Engineer: What is the target, and where does the binder sit?

Analyst: It is an ArsR/SmtB family metalloregulator transcription factor from Thermodesulfobacteriaceae, possibly just one domain. The binder, a nanobody, covers a site made of helices, loops and a short stretch of strand. Every structure and binding effect here is computed, not measured.

Engineer: The target sequence is MDLIRLTKVLKALSDPTRLEIVALLSFRPHCVCELVNIIGFSQPTISRHLQVLTDAGITSFEKSKFFIIYKLSPKDEFTHKILDTLLEELKKQGLYDEIISKTTPNSQFLFQSLKTNTLKEGGSA

The starting nanobody, our first incumbent, is DVQLQESGGGLVQAGGSLRLSCAASGSISRFLVMGWWRQAPGKEREFVARIFSGGSTYLADSVKGRFTISIDSAENTLALQMNRLKPEDTAVYYCFAIGSDFYWGQGTQVTVSS

Computed backbone of the complex, before any changes:
């Protein structure tokens, strides 16, 4: 881990919109369309935030037919530890609950694309 | 890769209790978040409970005061203690975890008879 890499992770998290995205993705994966509706910025703006997070190794995405679904996916141990600290602090300050209130626990798109049979292991189905 | 396996489901009378467990391949300390979702017949999956690695919990309003989520370090498992069960708690219960990626179990059936 070099200083450029460390700085990239910290810069990616130094934005209120990106913190909101991280909190939402820690609750469940979301498509870009859901994040646009929840946060209220344009799709190009949300997509740019997501690219900053992905380039920093904080998020990843998967294409599911007509949707691009983003998920929290820390690339290394440092990123994992800083996300853990961040999420705990957001929860302690009441910010996590406030952010999560803006999304729904149910998503037809999510569960259709992220069933266990194909994402992380060879499925039997 | 990570595999999640739920256990502890079954048939129970209304007012009864069940304890669900979720085992992961490898140490659960590597996860940022673990939790439970459920899906009743003919309905969408709904959130039940989650626990952060630091111990903070978040539960759905429909289960607050009846369900408790915890990590059993000795058994390396996530647990869901379900008390005062109601017929509307009947569902397949799924374990989930967030670490290097988002992981999802195959589910365990809970049936609450009236």
């Amino acid at each position: 881990m070099d200083l450029i890499r460390l700085t990239k992770v910290l810069k990616a998290l130094s934005d209120p919109t990106r913190l909101e995205i991280v909190a939402l993705l820690s609750f469940r994966p979301h498509c870009v369309c859901e994040l646009v509706n929840i946060i209220g910025f344009s799709q190009p703006t949300i997509s740019r935030h997501l690219q900053v997070l992905t380039d920093a190794g904080i998020t990843s995405f998967e294409k599911s037919k007509f949707f691009i679904i983003y998920k929290l996916s820390p690339k290394d141990e440092f990123t994992h530890k800083i996300l853990d600290t961040l999420l705990e602090e957001l929860k302690k300050q009441g910010l996590y609950d406030e952010i999560i209130s803006k999304t729904t626990p149910n998503s037809q798109f999510l569960f259709q694309s992220l069933k266990t049979n194909t994402l992380k292991e060879g499925g039997s189905a | 890769d990570v595999q999640l396996q739920e256990s502890g489901g079954g048939l129970v009378q209304a007012g009864g209790s069940l304890r669900l467990s979720c085992a992961a391949s490898g140490s659960i300390s590597r996860f940022l978040v673990m939790g439970w979702w459920r899906q009743a017949p003919g309905k969408e999956r709904e959130f039940v409970a989650r626990i952060f690695s630091g111990g903070s919990t978040y539960l759905a309003d429909s289960v607050k005061g009846r369900f408790t989520i915890s990590i059993d370090s000795a058994e390396n498992t996530l647990a869901l203690q379900m008390n005062r069960l109601k017929p509307e708690d009947t569902a397949v219960y799924y374990c989930f975890a967030i670490g290097s990626d988002f992981y999802w179990g195959q589910g365990t059936q809970v049936t609450v008879s009236s």

Numbering is sequential along each chain, with no antibody scheme. Each variant is built on the incumbent, the best design so far, and compared with it. Does Ser56Leu, in CDR2, raise predicted binding?

Analyst: It doesn't; it lowers it. Ser56 hydrogen-bonds to the target's Glu88, and the variant has no reliable pose. Leucine lacks a hydroxyl, so it probably makes a poor neighbour for that carboxylate.

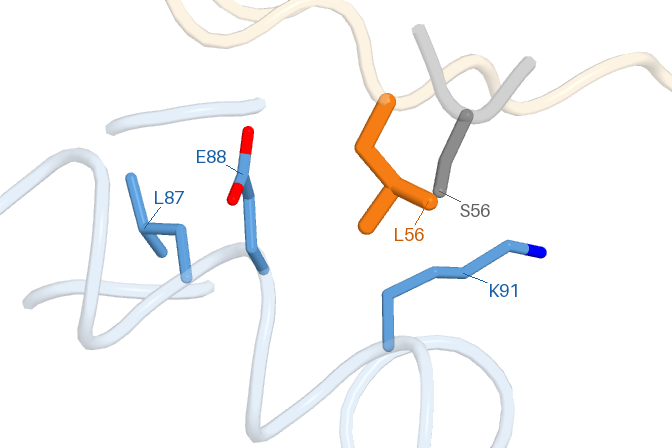
Ser56Leu near Leu87, Glu88 and Lys91, with the old side chain gray, the new one orange and target residues blue. In every panel, a dashed line is a polar contact in that particular model; the text counts only contacts that most of the models share.

Engineer: What is the predicted effect of Ile98Leu with Phe102Glu, both in CDR3?

Analyst: Decline. Ile98 rests against the target's Ser26 and Leu72, and Phe102 against its Pro29. The variant cannot be placed with confidence. Reshaping one nonpolar side chain or charging the other could be responsible.

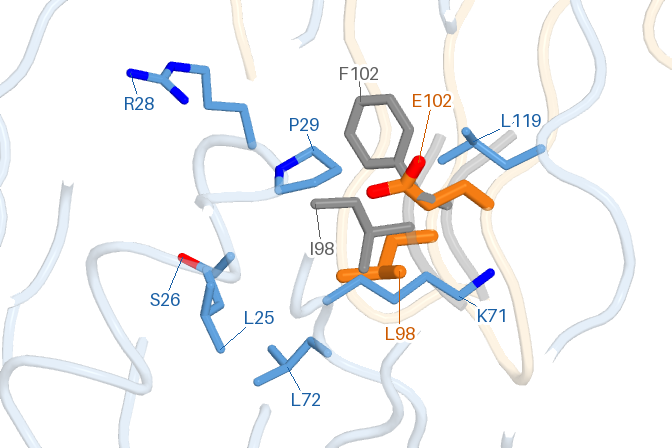
Ile98Leu and Phe102Glu near target Ser26, Pro29 and Leu72.

Engineer: Could Leu32Ala, in CDR1, cost the binder some grip?

Analyst: Yes, the predicted grip loosens. Leu32 nestles among the target's Pro74, His80, Leu83 and Asp84. No dependable pose emerges for alanine, whose methyl is probably too small to fill that space.

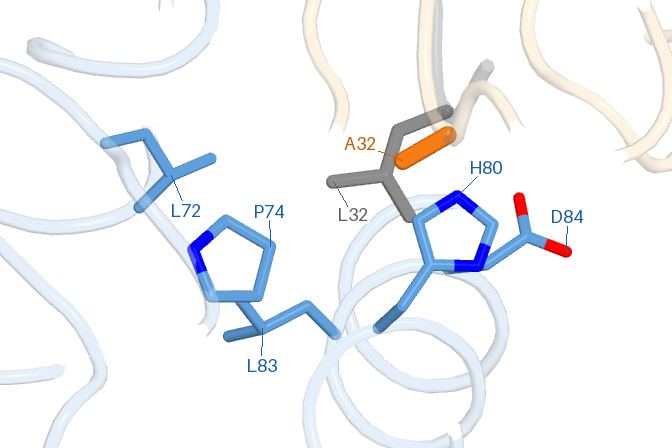
Leu32Ala near target Pro74, His80, Leu83 and Asp84.

Engineer: Does Leu32Asp raise binding?

Analyst: No, predicted binding falls, and the pose is uncertain. Aspartate would put a negative charge against the target's nonpolar Pro74 and Leu83, close to its like-charged Asp84.

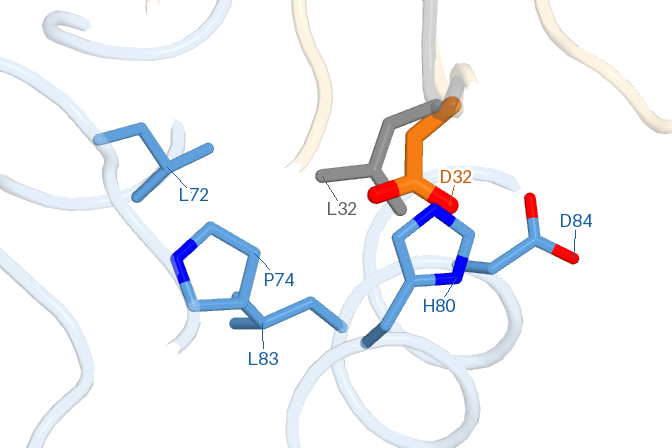
Leu32Asp beside target Pro74, Leu83 and Asp84.

Engineer: How would you sum up the prediction for Ile98Arg?

Analyst: Decline. Its placement is unresolved, but a long, charged side chain may fit badly where compact isoleucine meets the target's Ser26 and Leu72.

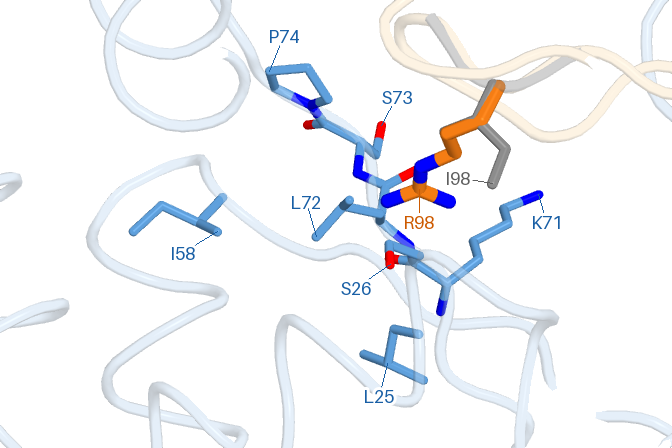
Ile98Arg near target Ser26, Lys71 and Leu72.

Engineer: Could Phe102Pro weaken the hold?

Analyst: Yes, the modelled hold weakens, with no convincing pose. Proline removes the aromatic ring lying against the target's Pro29 and also constrains the CDR3 backbone. Either might matter.

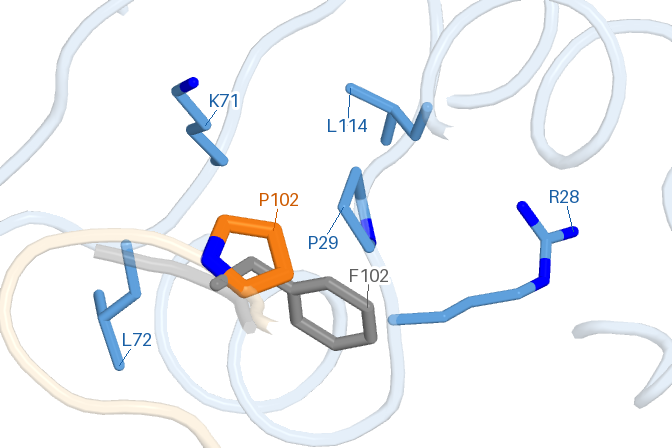
Phe102Pro near target Arg28, Pro29 and Lys71.

Engineer: Does Thr57Tyr, in CDR2, raise binding when paired with Phe102Leu?

Analyst: It doesn't; predicted binding drops. Thr57 hydrogen-bonds to the target's Lys91 through its backbone, which tyrosine could also do, while leucine gives up the ring against Pro29. With paired substitutions and an uncertain pose, the cause stays open.

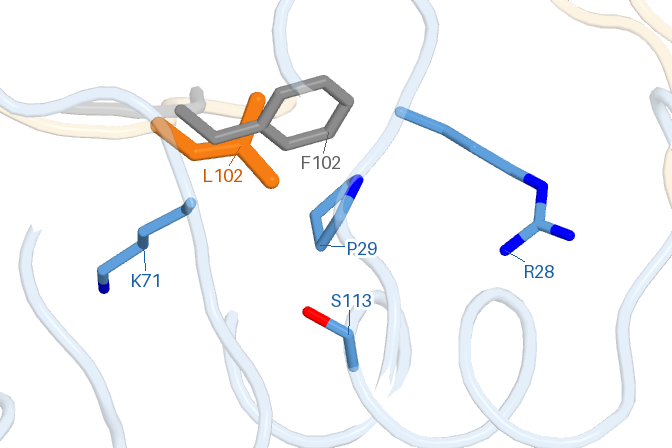
Phe102Leu near target Arg28, Pro29 and Lys71.

Engineer: A verdict on the expected effect of Leu32Tyr with CDR3's Asp101Glu?

Analyst: Decline. The complex is not reliably modelled. Tyrosine may crowd leucine's space near the target's His80 and Leu83. Glutamate keeps Asp101's charge, but its extra length could disturb the salt bridges to the target's Lys71 and Lys120.

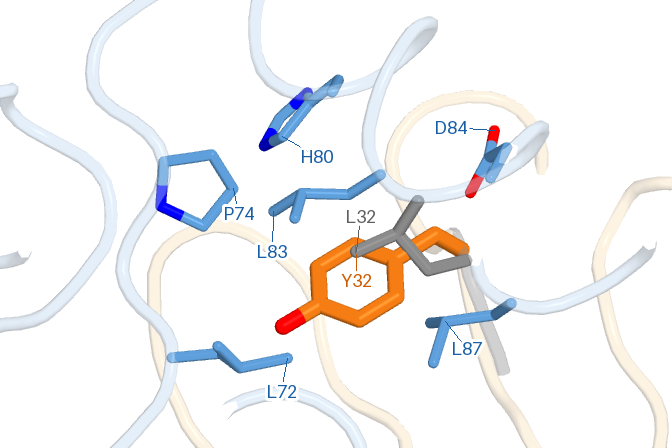
Leu32Tyr near target Pro74, His80, Leu83 and Leu87.

Engineer: Could Leu32Asn loosen the grip?

Analyst: Yes, it is predicted to, and no trustworthy pose remains. Asparagine is neutral and near leucine's size, which suggests that polarity alone is unwelcome beside the target's Pro74 and Leu83.

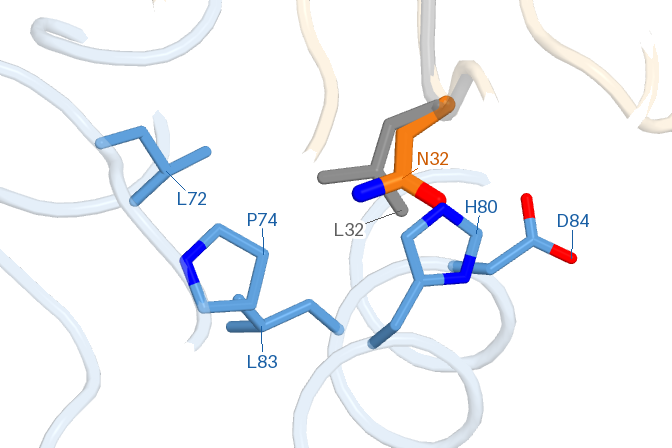
Leu32Asn among target Pro74, His80, Leu83 and Asp84.

Engineer: Do Ser100Arg and Phe102Trp, both in CDR3, raise binding?

Analyst: They do, by a large predicted margin, and this variant becomes the incumbent. Arg100 keeps serine's backbone hydrogen bond to the target's Ser73. Where phenylalanine meets only Pro29, Trp102 also reaches the target's Phe27, Arg28 and Lys71. The binder's framework residues Trp37, Arg45 and Trp104 gain contact with the target's Leu110. Meanwhile, its Glu46 loses a backbone hydrogen bond to Asn106, and its Asp101 stops packing against Lys71. Tryptophan's broader ring is a plausible contributor, but neither substitution is tested alone.

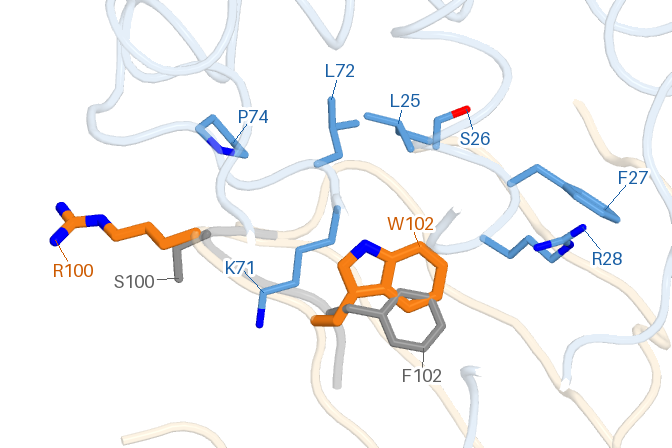
Ser100Arg and Phe102Trp near target Phe27, Arg28, Lys71 and Pro74.

Engineer: What is the predicted verdict on Phe52Ala, in CDR2, with Ile98Phe?

Analyst: Decline, and a steep one. Phe52 lies against the target's Leu87, Glu88, Lys91 and Tyr96, while Ile98 touches its Ser26. The variant has no credible pose. Alanine may leave a hollow, or phenylalanine may crowd position 98, or both.

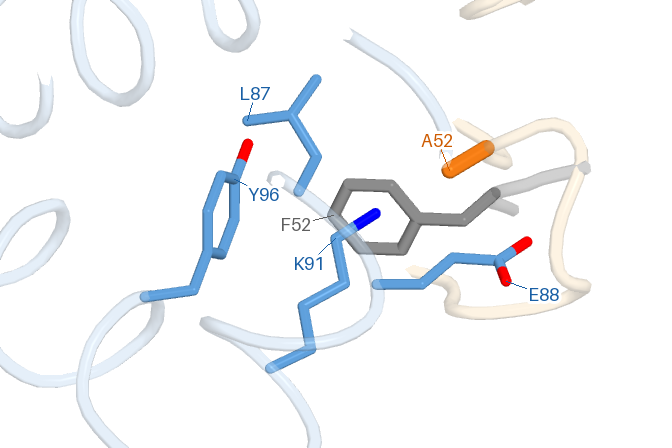
Phe52Ala near target Leu87, Glu88, Lys91 and Tyr96.

Engineer: Could Tyr58Arg, also in CDR2, cost some grip?

Analyst: Yes, the predicted grip loosens greatly. Tyr58 packs against the target's Tyr96, Asp97 and Ile100. Arginine keeps Ile100 and forms a salt bridge with Asp97, but loses Tyr96. The binder's Arg45 and Trp104 also leave Leu110, and its Trp102 leaves Lys71. An added charge pair apparently cannot make up for the lost packing.

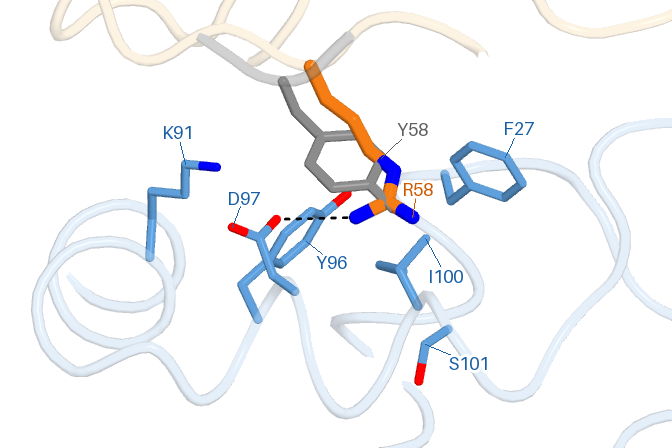
Tyr58Arg near target Tyr96, Asp97 and Ile100.

Engineer: Does Phe52Trp raise binding?

Analyst: No, predicted binding falls sharply. Tryptophan still meets the target's Leu87, Lys91 and Tyr96 but loses Glu88, and the binder's Ser56 loses a backbone hydrogen bond to that same glutamate. The larger ring may nudge CDR2 out of place, though these modest changes hardly explain so large a drop.

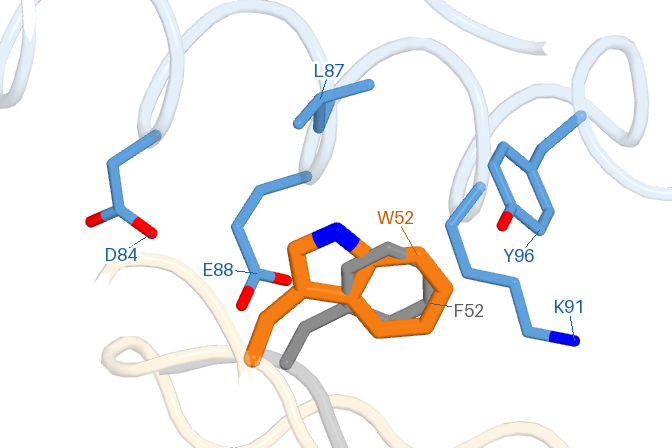
Phe52Trp beside target Leu87, Glu88, Lys91 and Tyr96.

Engineer: Briefly, what is predicted for Ile98Leu with Trp102Asp?

Analyst: A large decline, with no settled pose. Aspartate cannot reproduce tryptophan's broad contact with the target's Phe27, Arg28, Pro29 and Lys71, despite the positive charges nearby. Leucine also alters the shape facing its Ser26, so the blame cannot be apportioned.

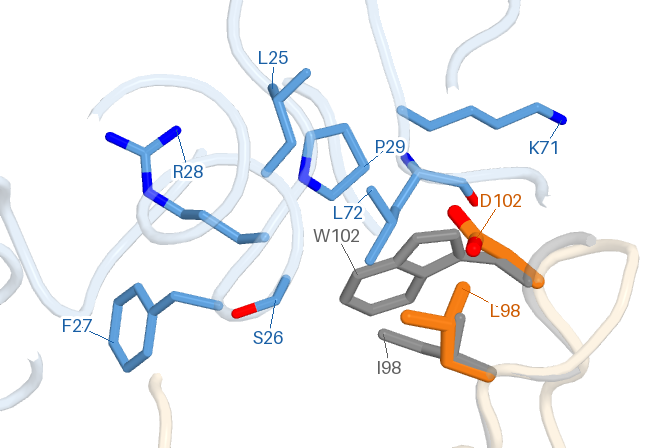
Ile98Leu and Trp102Asp near target Ser26, Phe27, Arg28, Pro29 and Lys71.

Engineer: Could Phe52Arg weaken the hold?

Analyst: Yes, the modelled hold is far weaker and the pose doubtful. Arginine might pair with the target's Glu88, but it would bring charge close to Lys91 and remove the ring against Leu87 and Tyr96. The site seems to favor both phenylalanine's size and its nonpolar face.

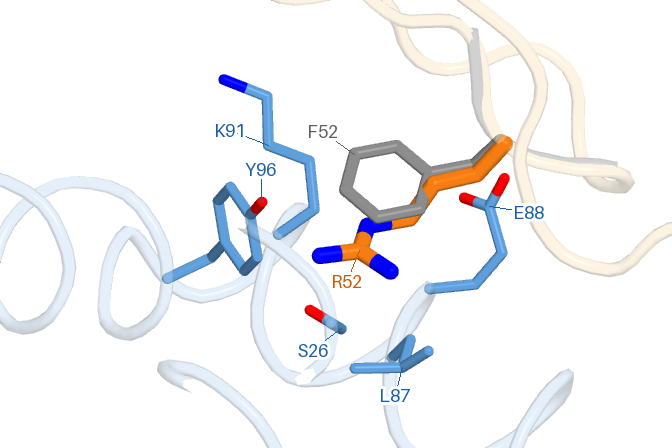
Phe52Arg near target Leu87, Glu88, Lys91 and Tyr96.

Engineer: Does Leu32Met raise binding?

Analyst: It does in the prediction, making this variant the incumbent. Methionine keeps leucine's contacts with the target's Pro74, His80, Leu83 and Asp84 and adds Leu72 and Leu87. The gain comes even though the binder's Gly55 and Ser56 lose backbone hydrogen bonds to Glu88 and its Glu44 leaves Asn106. A longer, flexible, nonpolar chain probably fills this space better than the small, polar or rigid alternatives.

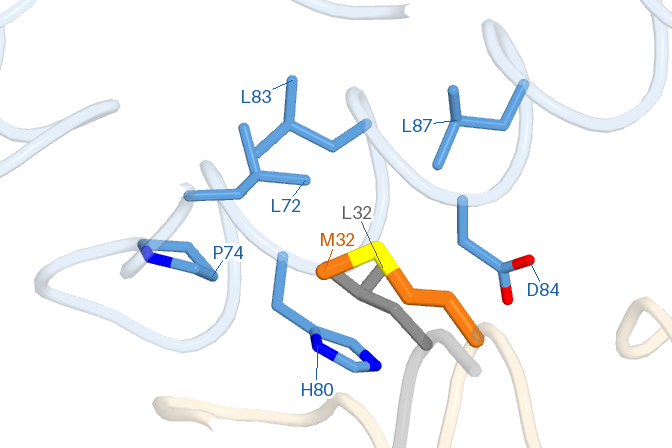
Leu32Met among target Leu72, Pro74, His80, Leu83, Asp84 and Leu87.

Engineer: What is predicted for Val33Gln, in CDR1?

Analyst: Improvement. This variant becomes the incumbent. Val33 has no consistent target contact, and glutamine only grazes the target's Ser26, Leu87 and Tyr96. The binder's Phe52 gains contact with Glu88 and its Tyr58 with Phe27, while Met32 loses Leu87. Glutamine may help its neighbours settle, since its own contacts explain little.

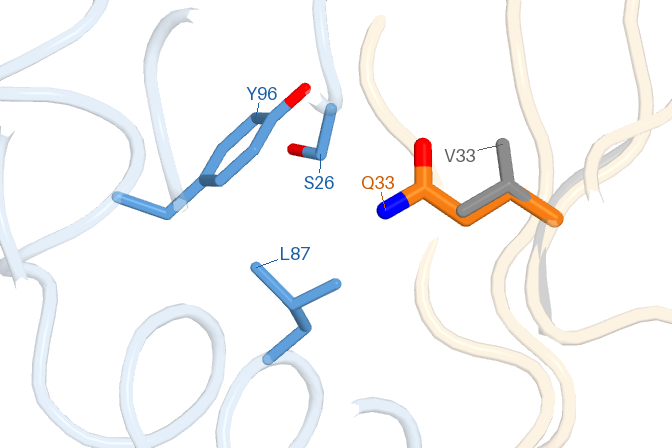
Val33Gln near target Ser26, Leu87 and Tyr96.

Engineer: Which design is best overall?

Analyst: The one carrying Leu32Met, Val33Gln, Ser100Arg and Phe102Trp. It is predicted to bind far better than the starting nanobody, with a confidently modelled interface. Its sequence is DVQLQESGGGLVQAGGSLRLSCAASGSISRFMQMGWWRQAPGKEREFVARIFSGGSTYLADSVKGRFTISIDSAENTLALQMNRLKPEDTAVYYCFAIGRDWYWGQGTQVTVSS

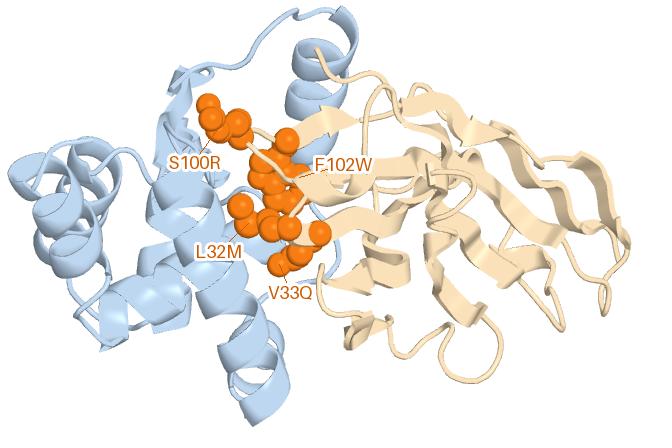
The final complex, with the target pale blue, the binder pale orange and side chains that differ from the start as orange spheres.

Engineer: What does this target want from a binder?

Analyst: The predictions favor closely fitted nonpolar and aromatic side chains. Binder position 32 suits flexible methionine against the target's Leu72, Pro74 and Leu83. Position 52 suits phenylalanine against Leu87 and Tyr96, and position 58 suits tyrosine against Phe27, Tyr96 and Ile100. In CDR3, they favor keeping Ile98 and pairing Arg100, which ends up by the target's Lys75 and Asp76, with a broad Trp102 across Ser26 to Pro29. Gln33 is favored too, perhaps indirectly.

Polar links surround that packing: the binder's Arg50 hydrogen-bonds to Tyr96, its Ser53 to Asp84, and its Asp101 pairs with Lys71. Framework residues Trp37, Arg45, Phe47 and Trp104 cover the target around Pro105 and Leu110. None of these is varied alone, so their importance is inferred from contacts.

The predictions disfavor small or polar residues at binder position 32, tryptophan at 52, leucine at 56 and proline at 102. They also disfavor arginine at 52, 58 or 98, even where it can form a salt bridge.